Mutating a nanobody against a Mucilaginibacter cytochrome b5

The target was cytochrome b5 from Mucilaginibacter, or one domain of it: MTLPVYTRSQLALRNGQDKPQIWVAYRGNIYDVGKSRLWRDGKHYEHWAGQDLTEELADAPHADDVFKRFDIVGILG

The starting binder was a 115-residue nanobody: QVQLQESGGGLVQAGGSLRLSCAVSGITFSRAMMYWYRQAPGKQRELVAIINSRGDTRYADSAKGRFTISRDNTKNTVYLQMDNLKPEDTAVYYCNAFRGMEHYWGQGTQVTVSS

Structure prediction before any mutation:
């Protein structure tokens, strides 16, 4: 049960435009956020899609709770 | 309090260049993802460029090859170098910062490109 490892360059393509997937990384995990209606309707995906948000969300007290709802699809290498 | 102040806009002839700056205070700039957006009259605001805290960049198709986003973490400033400007680049350009699950907007700077 080993999750695939992706580079930041590979993650960046999963922005809903270069590739159909919409992924975001946080603290080493890559999350599939494309199933969320909020993300698919463009409110956030332009801003966050294909990005590693670990540094940007450091010290945000509820960031972990945001990502609990999404499936992990890979590991950021 | 968070403040984003854009500068460097103005009137320029087609084919010319401008460099926009956005000075940021009130957040840890080195950990912020920074964006440039633009909005032309009667149009929706659109993304132009992104630079993350690591310095990686991404550009809208309309900006690729002509615009360059950069950052100087010692000056808490993000830049947009705009070359080979066209009349369709006329818009208000907005700086945006993302940090701590919040987006912060500047008030914008006008860019007008005449033919």
């Amino acid at each position: 049960m080993t999750l695939p490892v992706y580079t930041r360059s590979q993650l960046a393509l999963r922005n809903g435009q270069d590739k159909p997937q919409i992924w975001v990384a946080y603290r080493g995990n890559i999350y599939d956020v494309g199933k969320s209606r909020l993300w698919r309707d463009g409110k956030h995906y332009e801003h966050w899609a294909g990005q590693d948000l670990t540094e940007e969300l450091a010290d945000a007290p509820h960031a972990d709770d945001v990502f609990k709802r999404f499936d992990i699809v890979g590991i950021l290498g | 309090q968070v403040q984003l102040q854009e500068s460097g806009g103005g009137l320029v002839q087609a084919g010319g260049s401008l460099r926009l700056s956005c000075a940021v205070s009130g957040i840890t700039f080195s950990r912020a993802m920074m964006y440039w957006y633009r909005q032309a009259p009667g149009k929706q605001r659109e993304l132009v460029a992104i630079i993350n805290s690591r310095g990686d960049t991404r550009y809208a198709d309309s900006a690729k090859g002509r615009f360059t986003i950069s950052r100087d973490n010692t000056k808490n400033t993000v830049y947009l170098q705009m070359d080979n400007l066209k009349p369709e680049d006329t818009a208000v350009y907005y700086c945006n910062a993302f940090r701590g699950m919040e987006h912060y907007w500047g008030q914008g700077t006008q860019v007008t490109v005449s033919s």

The site combined a hydrophobic patch (target W48, L57 and V66), an acidic stretch (D52, E55, E56 and D59) and polar neighbours including H47 and Q51. Every structure and outcome here was computed, and none was tested at the bench. Numbering runs sequentially along each chain, without an antibody scheme. Each step mutated the best binder so far, which I'll call the template.

Step 1. We began with M33R in CDR1 and D56S in CDR2. M33 had rested against target Q51 and E56, while D56 had grazed target R8. In predicted binding, the variant fell far short of the template. It had no reliable placement, so I can only suggest that arginine fitted poorly despite the nearby acid.

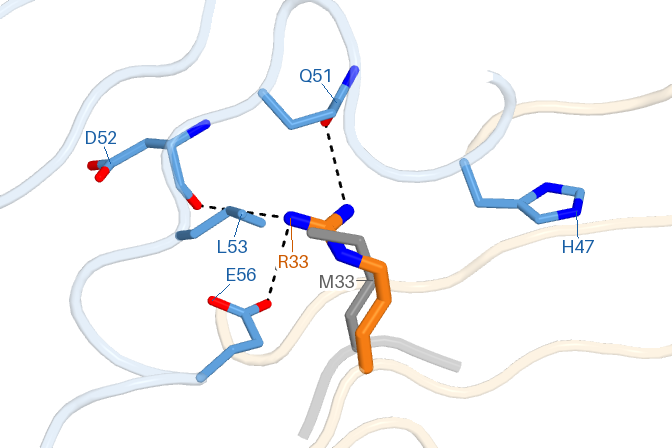
M33R, with the old side chain in gray, the new one in orange, and target H47, Q51, D52, L53 and E56 in blue. Throughout, dashed lines are the polar contacts of just the one model drawn; the text follows the consensus of the predictions, so the two can differ.

Step 2. Next came R54V and R58N in CDR2, with G100F in CDR3. R54 had formed a salt bridge with target D52, R58 had touched target N15 and hydrogen-bonded to E46, and G100 had paired backbones with target E56. The prediction was a much looser partner. No dependable complex emerged; lost polar bonds or crowding at the former glycine could have been responsible.

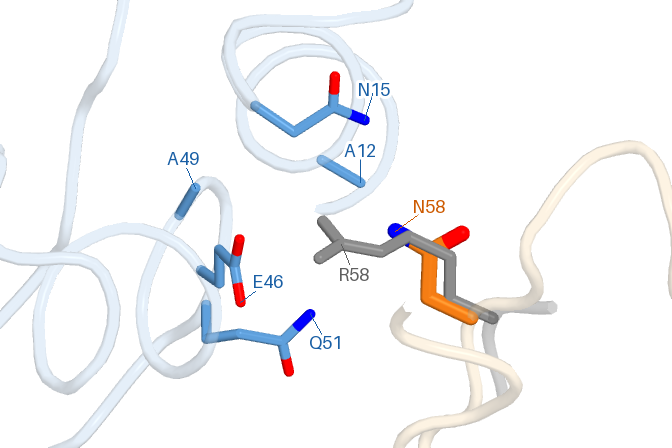
R58N beside target N15, E46 and Q51.

Step 3. S53N and R54L changed adjacent CDR2 residues. S53 had hydrogen-bonded to target E56, and R54 had lain against target R8 and D52. With these applied, predicted binding was reduced. The binder's position was uncertain, but both mutations plausibly disturbed its hold on the acidic stretch.

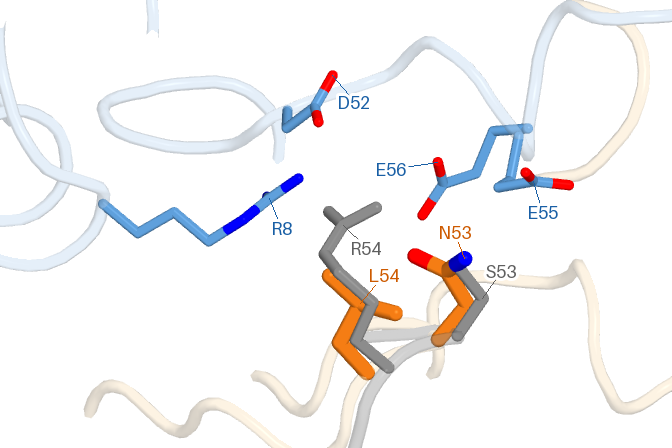
S53N and R54L near target R8, D52, E55 and E56.

Step 4. R54Y and R58Y replaced the arginines facing target R8 and D52, and N15 and E46, respectively. My read of the prediction was no real difference in affinity, and the template stayed. Y54 lay against target R8, D52 and E55, and binder D56 paired with that R8. Binder Y58, Y59 and D61 hydrogen-bonded to target Q17. These gains may have balanced the arginines' lost bonds.

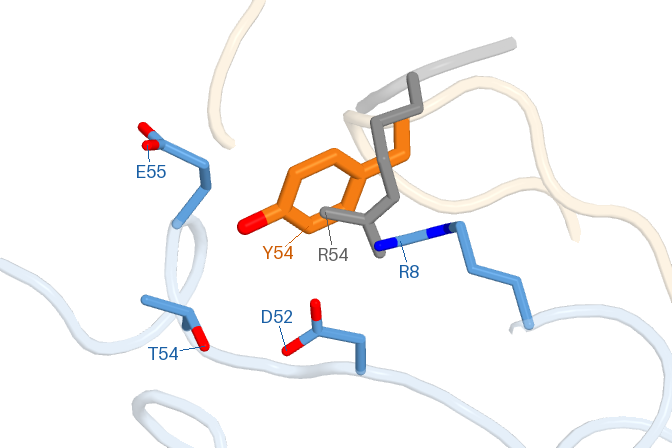
R54Y alongside target R8, D52 and E55.

Step 5. M33L and Y35T in CDR1 accompanied M101F in CDR3. M33 had touched target Q51 and E56, Y35 had hydrogen-bonded to the backbone of target H47, and M101 had covered the hydrophobic patch. This binder came out likely tighter and became the template. F101 reached target W39, L57, A60, A63 and V66. T35 only brushed target H47, while binder L33, L47 and I50 settled against it. The phenyl ring may have filled the patch better, and threonine may have made room around the histidine, but I couldn't separate their effects.

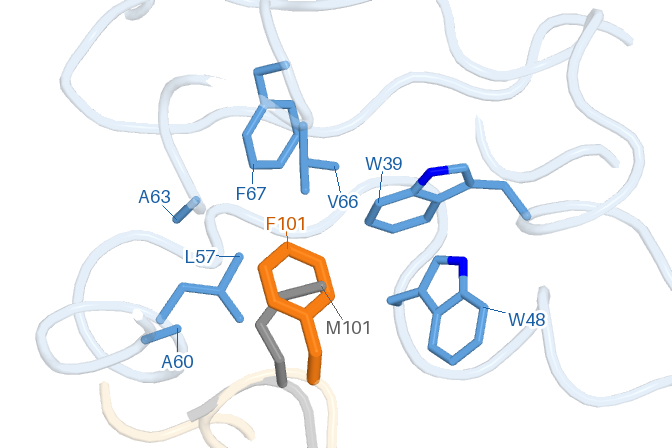
M101F among target W39, W48, L57, A60, A63 and V66.

Step 6. N96L and H103S both lay in CDR3. N96 had scarcely reached target H47, whereas H103 had hydrogen-bonded to it and leaned on target W48. The variant outperformed the template in modelled binding and replaced it. L96 packed against target H47, S103 kept the hydrogen bond, and binder F101 reached target F67. Leucine plausibly gave the histidine ring a better nonpolar surface.

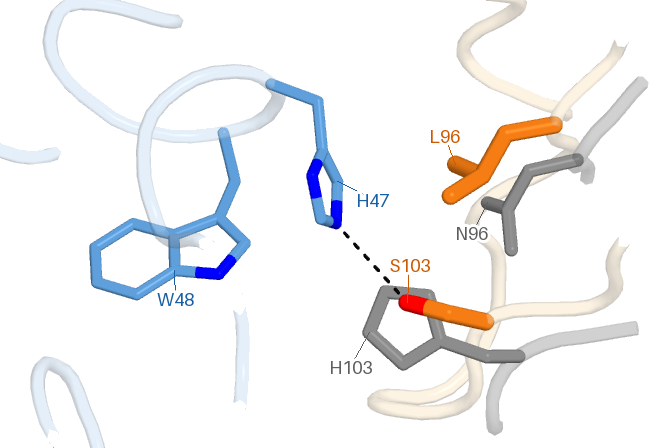
N96L and H103S beside target H47 and W48.

Step 7. L33V was paired with R54E. L33 had contacted target H47, Q51 and E56, and R54 had sat against the like-charged target R8. The target was expected to find this a far looser partner. V33 retained only target E56. E54 formed a salt bridge with target R8 but approached the negative D52. Lost packing, new repulsion or both may have outweighed that bridge.

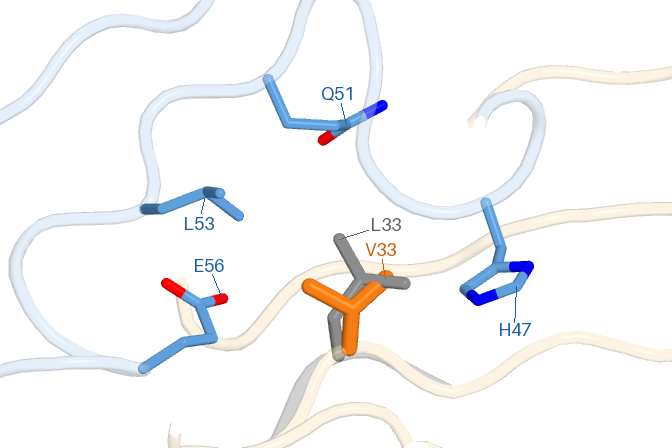
L33V facing target H47, Q51 and E56.

Step 8. R58Y returned, now with L96M. R58 had contacted target N15 and the E46 backbone, and L96 had rested on target H47. Predicted binding was enhanced, making this the template. M96 stayed on the histidine, while Y58 lay against target N15 and Q17. Binder Y58, Y59 and D61 again hydrogen-bonded to Q17. That network may have helped, although it had brought no net gain in step 4, and methionine's flexibility could also have mattered.

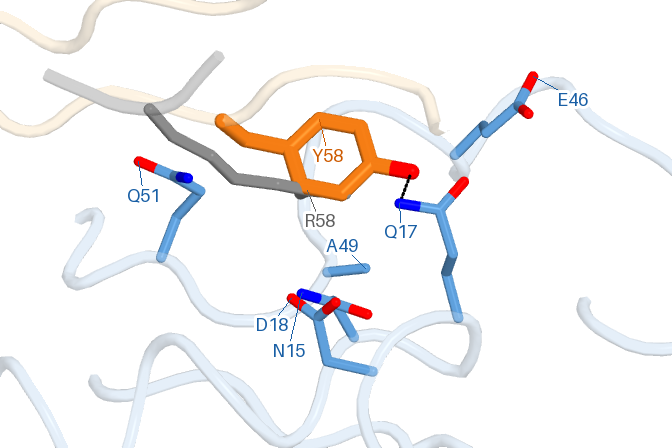
R58Y near target N15, Q17 and E46.

Step 9. R99G and S103G removed side chains from CDR3. R99 had made a salt bridge with target D59, while S103 by now only skimmed target H47. I read the result as a probable large loss in affinity. The bridge disappeared, G103 had no stable contact, and binder Y58 lost its bond to target Q17. The glycines may also have made the loop too mobile.

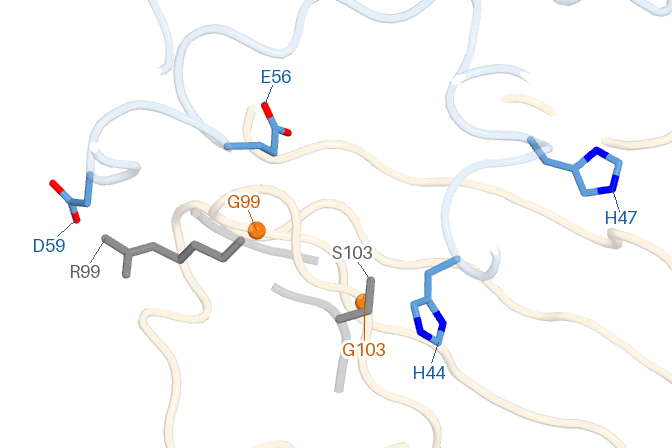
R99G and S103G with target H47, E56 and D59.

Step 10. A32Y in CDR1 came with Y59P in CDR2. A32 had grazed target E56, and the Y59 backbone had hydrogen-bonded to target Q17. The computed verdict was a looser binder than the template. Neither new residue held a steady contact, and binder N52 lost its bond to target Q51. Proline, which lacks a backbone amide hydrogen, probably suited position 59 poorly.

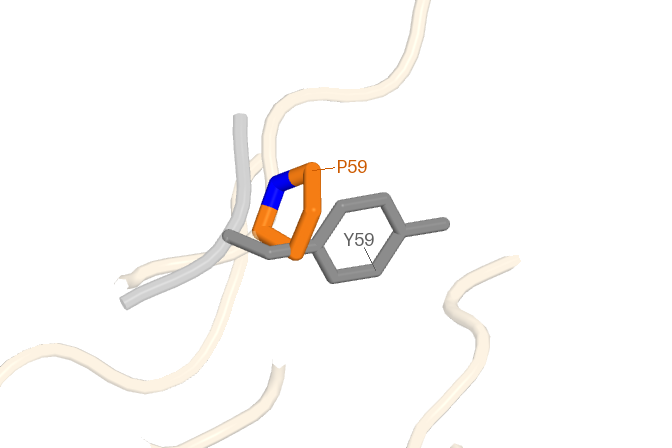
Y59P, with no target residue near enough to draw.

Step 11. N52W enlarged a CDR2 residue that had hydrogen-bonded to target Q51, and F101L shrank one that had spanned target W48, L57, A60, A63 and V66. Modelled binding greatly underperformed the template's. Without a trustworthy complex, crowding by tryptophan and poorer filling by leucine remained guesses.

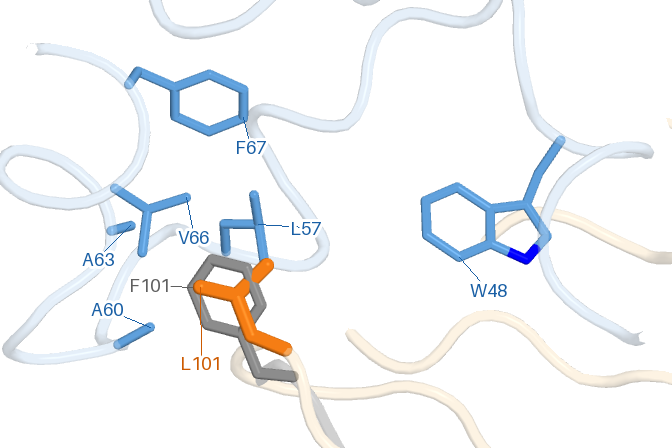
F101L amid target W48, L57, A60, A63 and V66.

Step 12. L33S, I50T and Y58H came together. L33 and CDR2's I50 had both pressed on target H47, and Y58 on target N15 and Q17. The target was predicted to find this a looser partner. S33 hydrogen-bonded to target E56 and H58 to target N15, but S33 left H47 and T50 hardly reached it. The new bonds apparently did not repay the lost nonpolar packing.

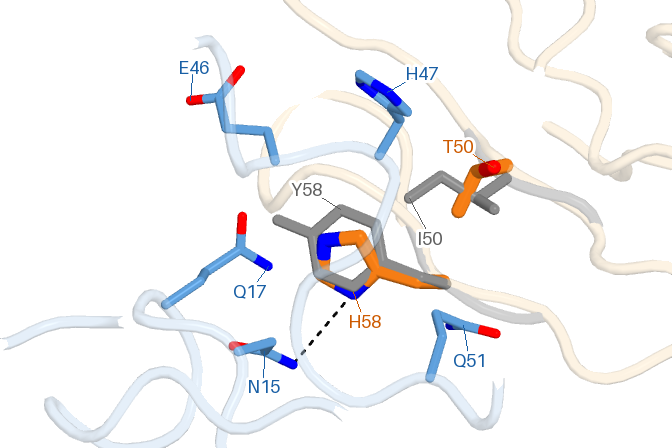
Y58H and I50T near target N15, Q17, H47 and Q51.

Step 13. T35Y restored the original tyrosine, alongside R54K. T35 had lightly touched target H47, and R54 had lain against target R8. With both applied, predicted binding was sharply reduced. No convincing placement was found. Tyrosine may no longer have fitted the remodelled surroundings of the histidine, though lysine could have shared the blame.

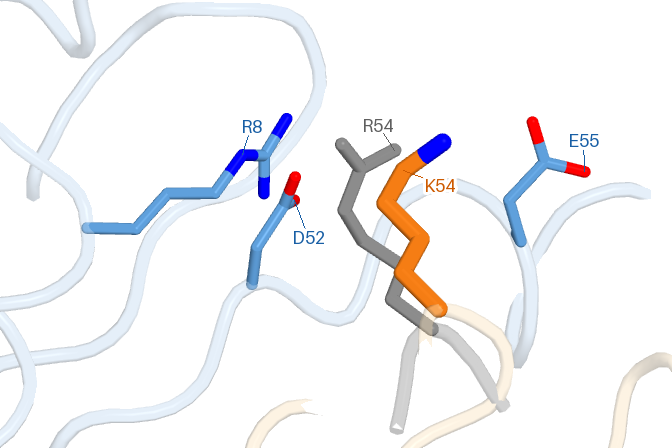
R54K beside target R8, D52 and E55.

Step 14. R54K appeared again, with M96N. R54 had leaned on target R8, and M96 on target H47. My reading was a large drop in predicted affinity. K54 stayed near the positive charge of target R8 without packing against it, N96 scarcely met the histidine, and binder Y58 lost target N15 and Q17. Either mutation could have cost useful packing.

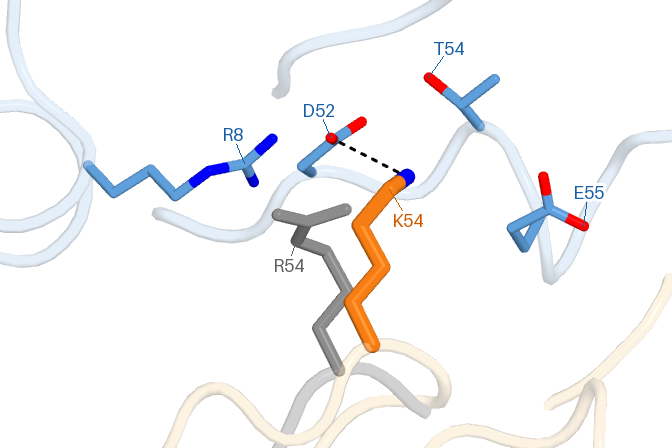
R54K with target R8, D52, T54 and E55.

Step 15. A32K, R54Y and F98L altered all three CDRs. A32 had brushed target E56, R54 had touched target R8, and F98 had nestled among target H47, W48, L53 and L57. This binder was likely far looser than the template. K32 gained nothing, Y54 packed as in step 4, and L98 kept only target W48. Binder R99 also lost its salt bridge. Since Y54 had been tolerated earlier, I suspected the missing ring at 98.

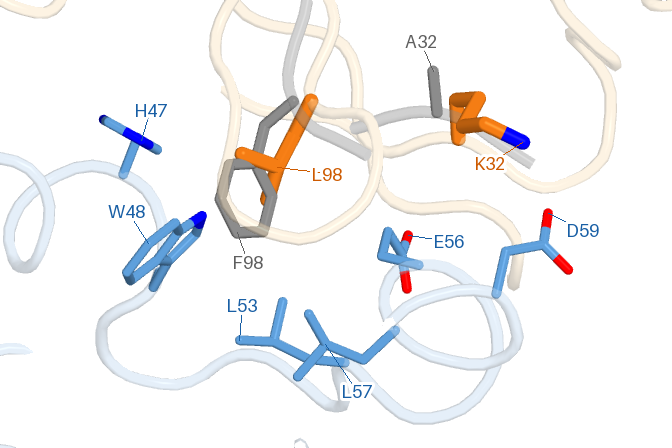
F98L and A32K near target H47, W48, L53, E56 and L57.

Step 16. L33M, M96N and F101M each restored a starting residue. L33 and M96 had flanked target H47, and F101 had covered the hydrophobic patch. The variant trailed the template badly in computed binding. M33 touched more of the target than leucine had, but N96 only grazed the histidine and M101 missed target A63. Those losses may have outweighed the extra contact.

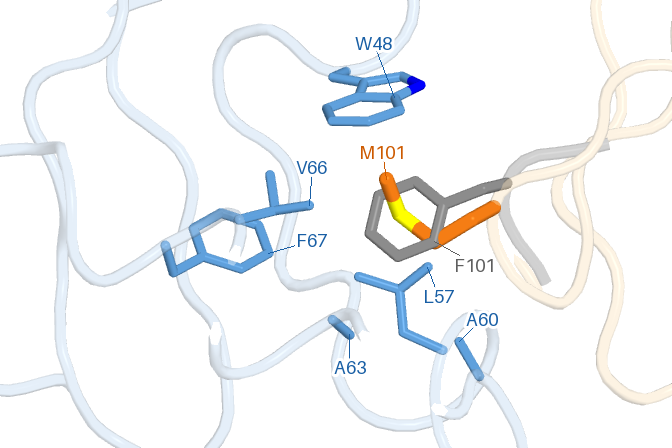
F101M against target W48, L57, A60, A63 and V66.

Step 17. F98P, G100N and F101L reworked CDR3. Both phenylalanines had contacted target W48 and L57, and G100 had bonded to the backbone of target E56. A far looser partner was predicted. The binder could not be placed with confidence; removing the rings while restricting the backbone plausibly spoiled the loop's fit.

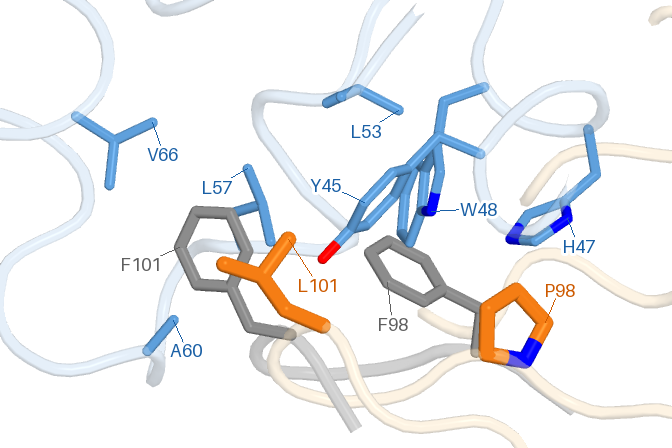
F98P and F101L among target H47, W48, L53, L57 and V66.

Step 18. A32F was combined with I50A. A32 had skimmed target E56, and I50 had supported target H47. With these applied, expected binding was greatly reduced. F32 still only skimmed the glutamate, A50 lost the histidine, and the hold on target Q17 thinned. Binder R99 gained a salt bridge with target E55, but a gap left by isoleucine may have mattered more.

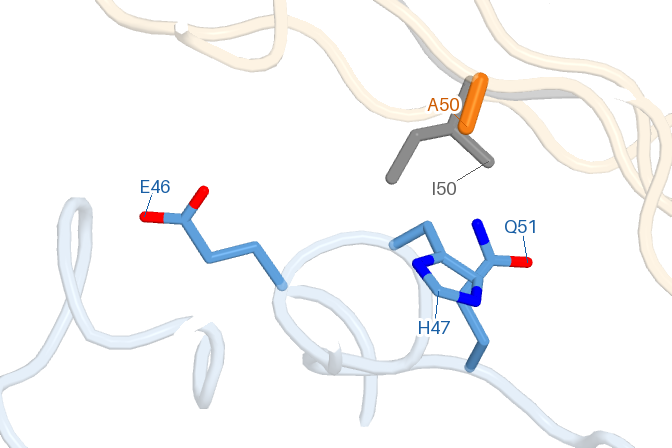
I50A beside target E46, H47 and Q51.

The best design overall came from step 8, carrying M33L, Y35T, R58Y, N96M, M101F and H103S relative to the start. Its predicted binding was far better than the starting nanobody's, with moderate confidence in the modelled interface.

Its sequence was: QVQLQESGGGLVQAGGSLRLSCAVSGITFSRALMTWYRQAPGKQRELVAIINSRGDTYYADSAKGRFTISRDNTKNTVYLQMDNLKPEDTAVYYCMAFRGFESYWGQGTQVTVSS

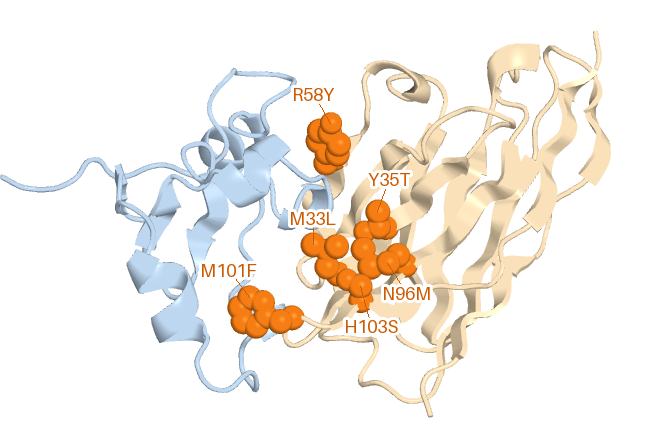
The whole final complex, with the target pale blue, the binder pale orange and the side chains that differ from the start as orange spheres.

So what did this target want? Mutations always came in groups, so the lessons for single positions are inferences. The predictions favored aromatic rings at binder positions 98 and 101, covering the patch around target W48 and L57. They favored nonpolar side chains long enough to reach target H47, supplied by binder L33, I50 and M96, with a small residue at 35. Around that core, they favored binder Y58 and an available backbone at 59 for target Q17, binder N52 for target Q51, binder S53 and G100 for target E56, and binder R99 for target D59.

They disfavored shrinking the core side chains or making them polar, even in exchange for new hydrogen bonds. Variants with proline at 59 or 98, or extra bulk at 32, also fared worse. And although binder R54 sat beside a like charge, no variant that replaced it was predicted to bind better than its template.